Designing a minibinder for a bacterial nucleotidyltransferase family protein

The target is a bacterial nucleotidyltransferase family protein: MDGNDDLKQYSRIPTIEDLVELCRNLNAHQVRYVVVGGFAVIHSGYIRATADIDLLVEDSSENIERLKKALAYLPDGEVDQIADTDFLRYQVVRVAGEITVDLLARAGDVTFPAAKDQIQYETIGGVAIPYLKPSVLIQTKSGIRPKDIQDRIFLQKLIDQNKDYSK

The starting minibinder is: NLVKKFIDLYGENFPELFKYLPNSKEELKQFADEYLEEFKESVKFYTNFITEEEKEFAKRVYELFKEIFKEKIEEKQ

All structures here are modeled, and every effect on binding is a prediction, not a measurement.

The first trial makes Leu9Ala/Asn13Tyr/Tyr46Lys in the starting binder, whose placement is too uncertain to assign contacts. With these mutations in place, the binder is predicted to underperform the start, which remains the incumbent, or best design so far. The variant also lacks a reliable placement, so contacts cannot explain the loss.

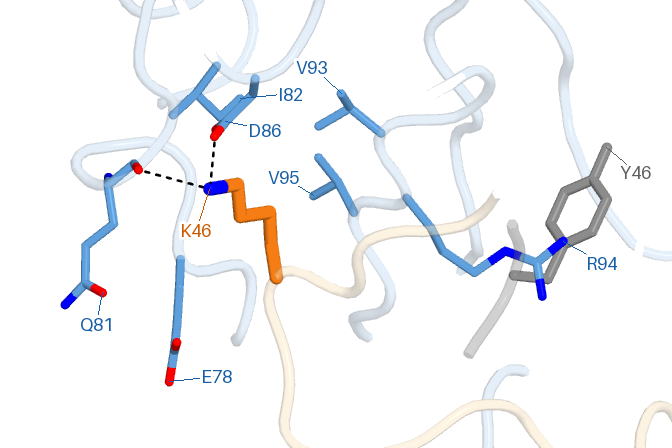
Tyr46Lys near target Glu78, Gln81 and Arg94, with the old binder laid onto the new pose (old side chain gray, new orange, target residues blue). In every panel, a dashed line is a polar contact in that particular model; only those that persist from model to model count as bonds in the text.

The second trial, Leu9Gln/Tyr35Phe, alters helices 1 and 2, again with no known prior contacts. The modeled outcome is a more stable complex, and the variant becomes the incumbent. Gln9 lies against target loop residues Tyr46 and Ile47 and hydrogen-bonds to the Ile47 backbone, while Phe35 meets target Pro146 and Gln150. An amide offers a bond that leucine cannot, and phenylalanine has no hydroxyl to bury; either may help settle the binder.

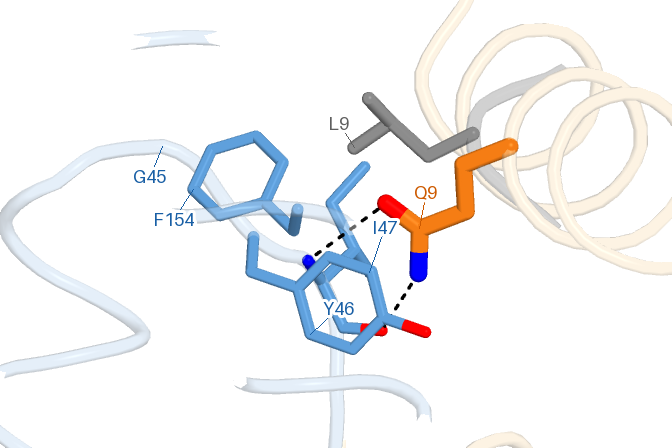
Leu9Gln with target Gly45, Tyr46, Ile47 and Phe154.

Phe6Leu/Glu16Thr changes helix 1 residues that rest on target Ile47 and Ile153, respectively. Introduced into the incumbent, the pair produces a large predicted gain in binding and is kept. Both positions retain their partners, and binder Tyr10 and Asn13 now reach target Gln150. Smaller side chains may let the helix seat better, though neither mutation can be credited alone.

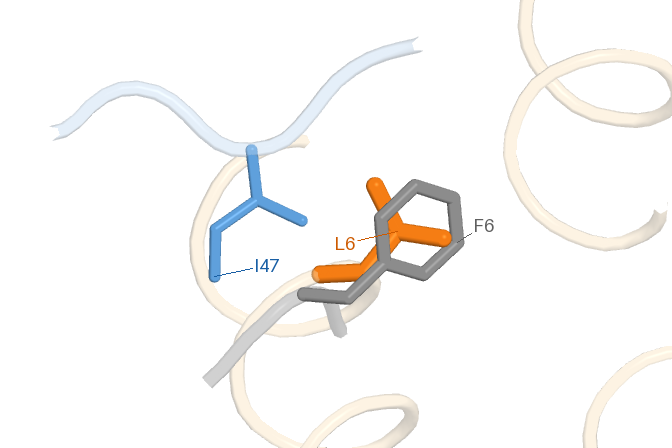
Phe6Leu with target Ile47.

Ser42Asp replaces a helix 2 residue that touches target Arg48 and hydrogen-bonds to the Ala49 backbone. With aspartate in place, the binder is predicted to outbind the incumbent and succeeds it. Both contacts persist, although Phe35 leaves target Gln150. A negative charge beside the arginine plausibly helps, even without a modeled salt bridge.

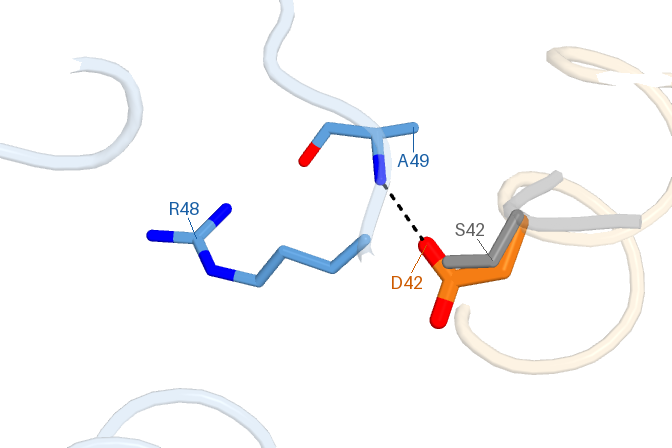
Ser42Asp with target Arg48 and Ala49.

Leu2Ile/Tyr10Arg returns to helix 1, where Leu2 has no lasting partner and Tyr10 leans on target Gln150. The computed outcome is a much less stable complex, and the pair is dropped. Ile2 grazes target Ile47, Arg10 hydrogen-bonds to Gln150, and binder Glu12 loses its salt bridge to target Lys157. This trial cannot separate the two mutations.

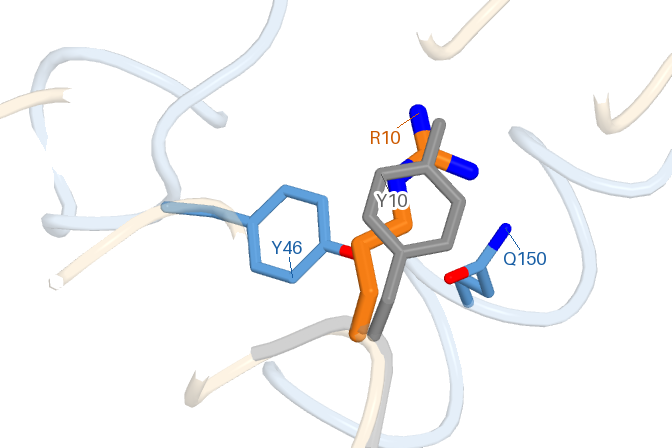
Tyr10Arg in the double mutant, with target Tyr46 and Gln150.

The next trial makes Tyr10Arg alone, again removing the ring from target Gln150. Introduced into the incumbent, it produces a large predicted loss and is discarded. Arg10 hydrogen-bonds to target Tyr46, the binder shifts, and its Glu12 salt bridge disappears again. Arginine is thus sufficient for the loss in this background, perhaps by disturbing how helix 1 sits.

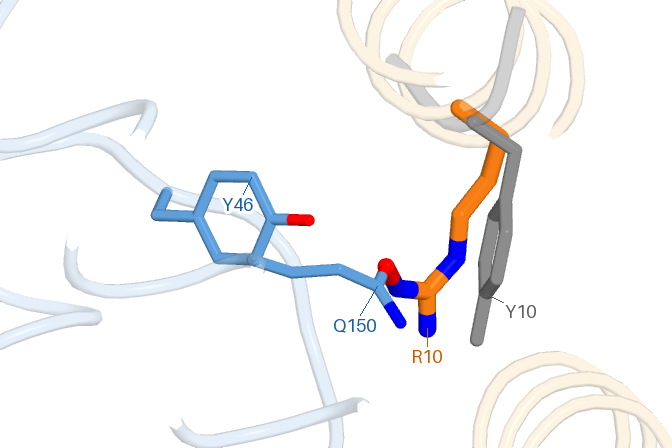
Tyr10Arg alone, with target Tyr46 and Gln150.

Lys5Glu/Glu74Asp reverses a helix 1 charge beside target Ile47 and shortens a helix 3 residue with no regular target contact. With both in place, the binder is expected to roughly match the incumbent, which stays. Glu5 still touches Ile47, and Asp74 remains unengaged. The contact probably uses the methylene groups common to lysine and glutamate.

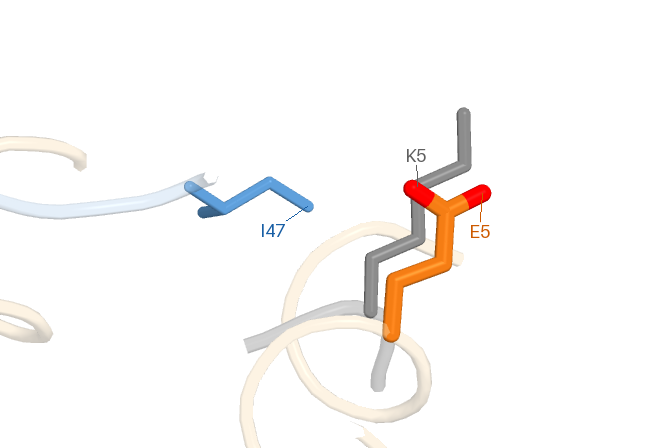
Lys5Glu with target Ile47.

Leu6Lys changes the neighboring residue, also against target Ile47. The predicted outcome is a sharply destabilized complex, so leucine stays. Lys6 keeps the contact and hydrogen-bonds to the Ile47 backbone, but binder Asp42 no longer lies against target Arg48. Bringing a charge into this nonpolar contact may cost more than the bond repays.

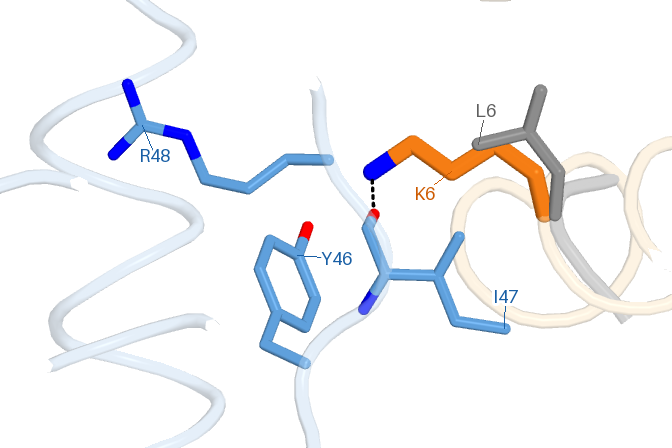
Leu6Lys with target Tyr46, Ile47 and Arg48.

Glu12Tyr/Glu38Lys replaces two acids: Glu12 pairs with target Lys157, while Glu38, in helix 2, lies against target Pro146 and Lys147 and hydrogen-bonds to the latter's backbone. Together the mutations produce a large loss in predicted binding and are rejected. The binder can no longer be placed reliably. Its added positive charge probably suits this lysine-bearing target helix poorly.

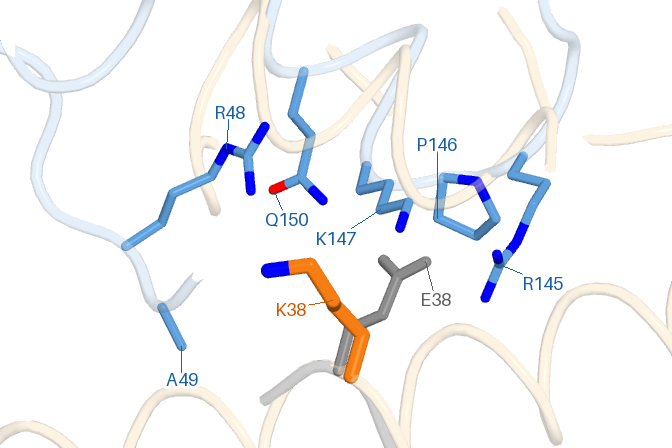
Glu38Lys, with the variant laid onto the earlier design's pose, near target Arg48, Pro146 and Lys147.

Phe45Lys replaces a helix 2 ring that covers target Ile13 and Ala49. With lysine in place, the binder is predicted to fall short of the incumbent. Lys45 retains Ala49 and hydrogen-bonds to the target Arg48 backbone but loses Ile13. A broad hydrophobic side chain seems better suited to spanning these loops.

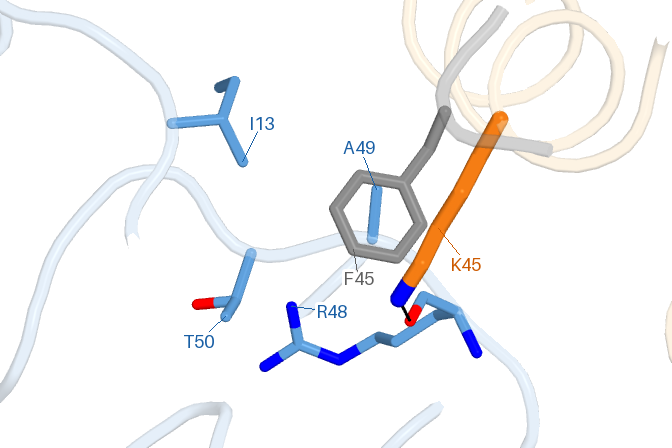
Phe45Lys with target Ile13, Arg48, Ala49 and Thr50.

Tyr10Ile/Phe31Leu exchanges two aromatics, Tyr10 against target Gln150 and helix 2's Phe31 against target Pro146 and Ile149. The modeled outcome is a far weaker complex, and both rings are retained. No dependable pose emerges. The smaller replacements may fill the interface poorly, but their separate effects are unknown.

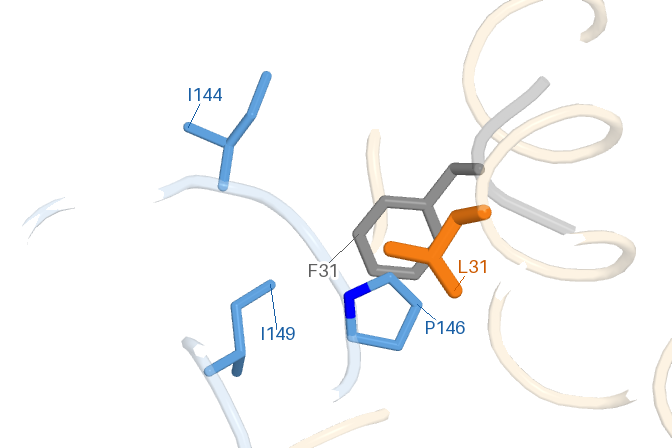
Phe31Leu with target Ile144, Pro146 and Ile149.

Glu38Arg changes only the acid beside target Pro146 and Lys147. Introduced into the incumbent, it produces a predicted loss and is set aside. Arg38 still touches Lys147 but trades that backbone hydrogen bond for one to target Ala49, leaves Pro146 and approaches target Arg48. Repulsion between the arginines likely contributes.

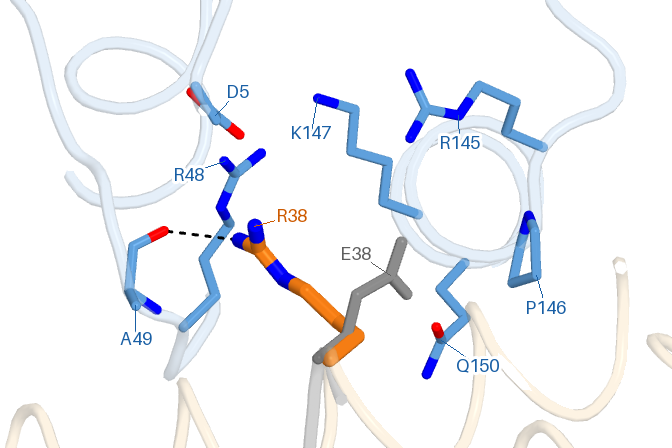
Glu38Arg with target Arg48, Ala49, Pro146 and Lys147.

Phe31His/Glu34Arg alters two helix 2 residues touching target Pro146, with Phe31 also reaching Ile149. With these in place, the binder is predicted to trail the incumbent by a wide margin. Both keep Pro146, but His31 loses Ile149 and Arg34 sits near target Arg145. Reduced hydrophobic contact, charge repulsion or both may outweigh a new contact between binder Leu17 and target Gln150.

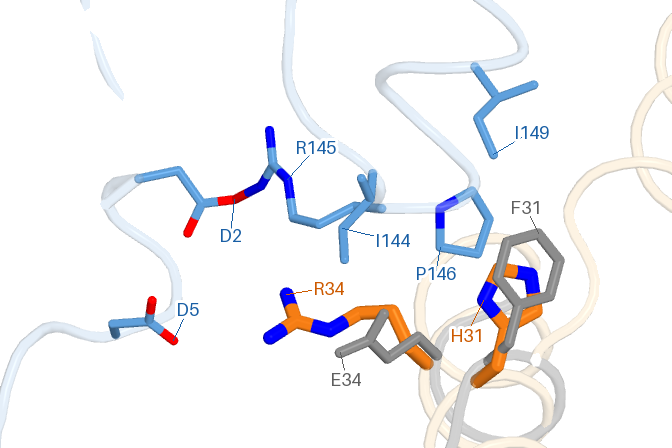
Phe31His/Glu34Arg with target Arg145, Pro146 and Ile149.

In Tyr10Thr/Asn13Ile/Lys29Gln, the outgoing Tyr10 touches target Gln150, Asn13 hydrogen-bonds to target Tyr46 and touches Ile153, and helix 2's Lys29 has no consistent partner. The computed outcome is a less stable complex, so the incumbent stands. Thr10 and Gln29 make no lasting contact, and Ile13 meets target Gln150 and Ile153 without the hydrogen bond. Binder Phe35 regains Gln150 and Asp42 forms a salt bridge with target Lys147, apparently too little to offset the missing ring and amide.

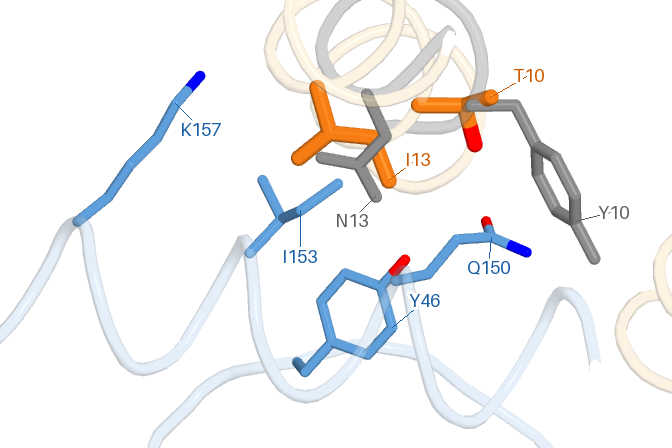
Tyr10Thr/Asn13Ile with target Tyr46, Gln150, Ile153 and Lys157.

Tyr10Arg/Thr16Glu/Asp33Glu replaces the ring on target Gln150, the threonine on target Ile153 and an unengaged helix 2 aspartate. Introduced into the incumbent, the trio produces a predicted gain and is kept. Arg10 now lies along target Tyr46, hydrogen-bonding to it and to the Ile47 backbone. Glu16 keeps target Ile153, and Glu33 remains unengaged. Binder Gln9 adds a bond to the target Gly45 backbone, Phe35 recovers target Gln150, and Glu12 exchanges its salt bridge with target Lys157 for a backbone hydrogen bond. Since arginine alone was strongly disfavored, one or both companion mutations probably let it seat differently, and that salt bridge appears dispensable.

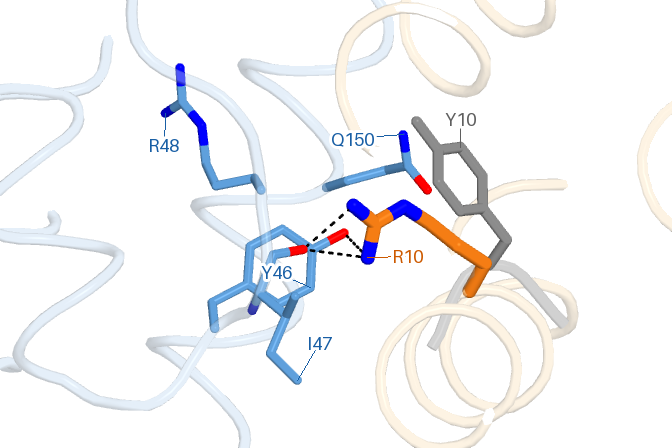
Tyr10Arg in the triple mutant, with target Tyr46, Ile47, Arg48 and Gln150.

This variant is the best overall, with a confidently modeled interface and far stronger predicted binding than the start. It carries Phe6Leu/Leu9Gln/Tyr10Arg/Asp33Glu/Tyr35Phe/Ser42Asp, position 16 having returned to glutamate.

Its sequence is: NLVKKLIDQRGENFPELFKYLPNSKEELKQFAEEFLEEFKEDVKFYTNFITEEEKEFAKRVYELFKEIFKEKIEEKQ

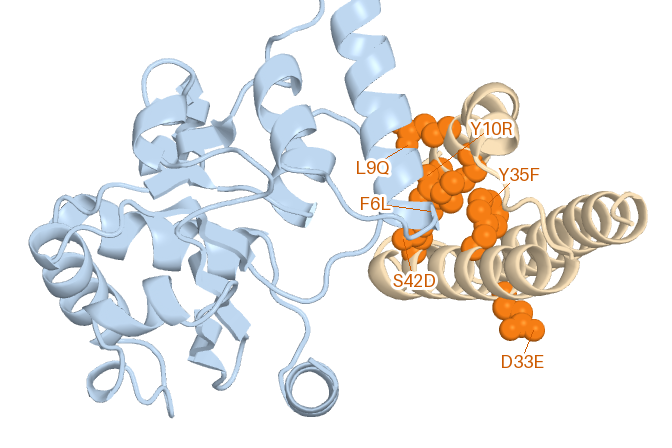
The final complex, with the target pale blue, the binder pale orange and side chains that differ from the start as orange spheres.

The predictions favor a binder that holds the target's Gly45 to Thr50 loop and Pro146 to Lys157 helix with two helices of its own. In binder helix 1, they favor leucine at 6 against target Ile47 and hydrogen-bonding amides at 9 and 13, while position 5 tolerates either charge. Position 10 appears to need a large side chain: tyrosine, or arginine, which is favored only alongside Glu16 and Glu33. In helix 2, they favor phenylalanines at 31 and 35 around target Pro146, another at 45 over target Ile13 and Ala49, and acids at 38 and 42 near target Lys147 and Arg48. They disfavor lysine at the binder's hydrophobic positions 6 and 45, even when it adds a hydrogen bond, and positive charge at 38 and possibly 34, where the target presents its own basic residues.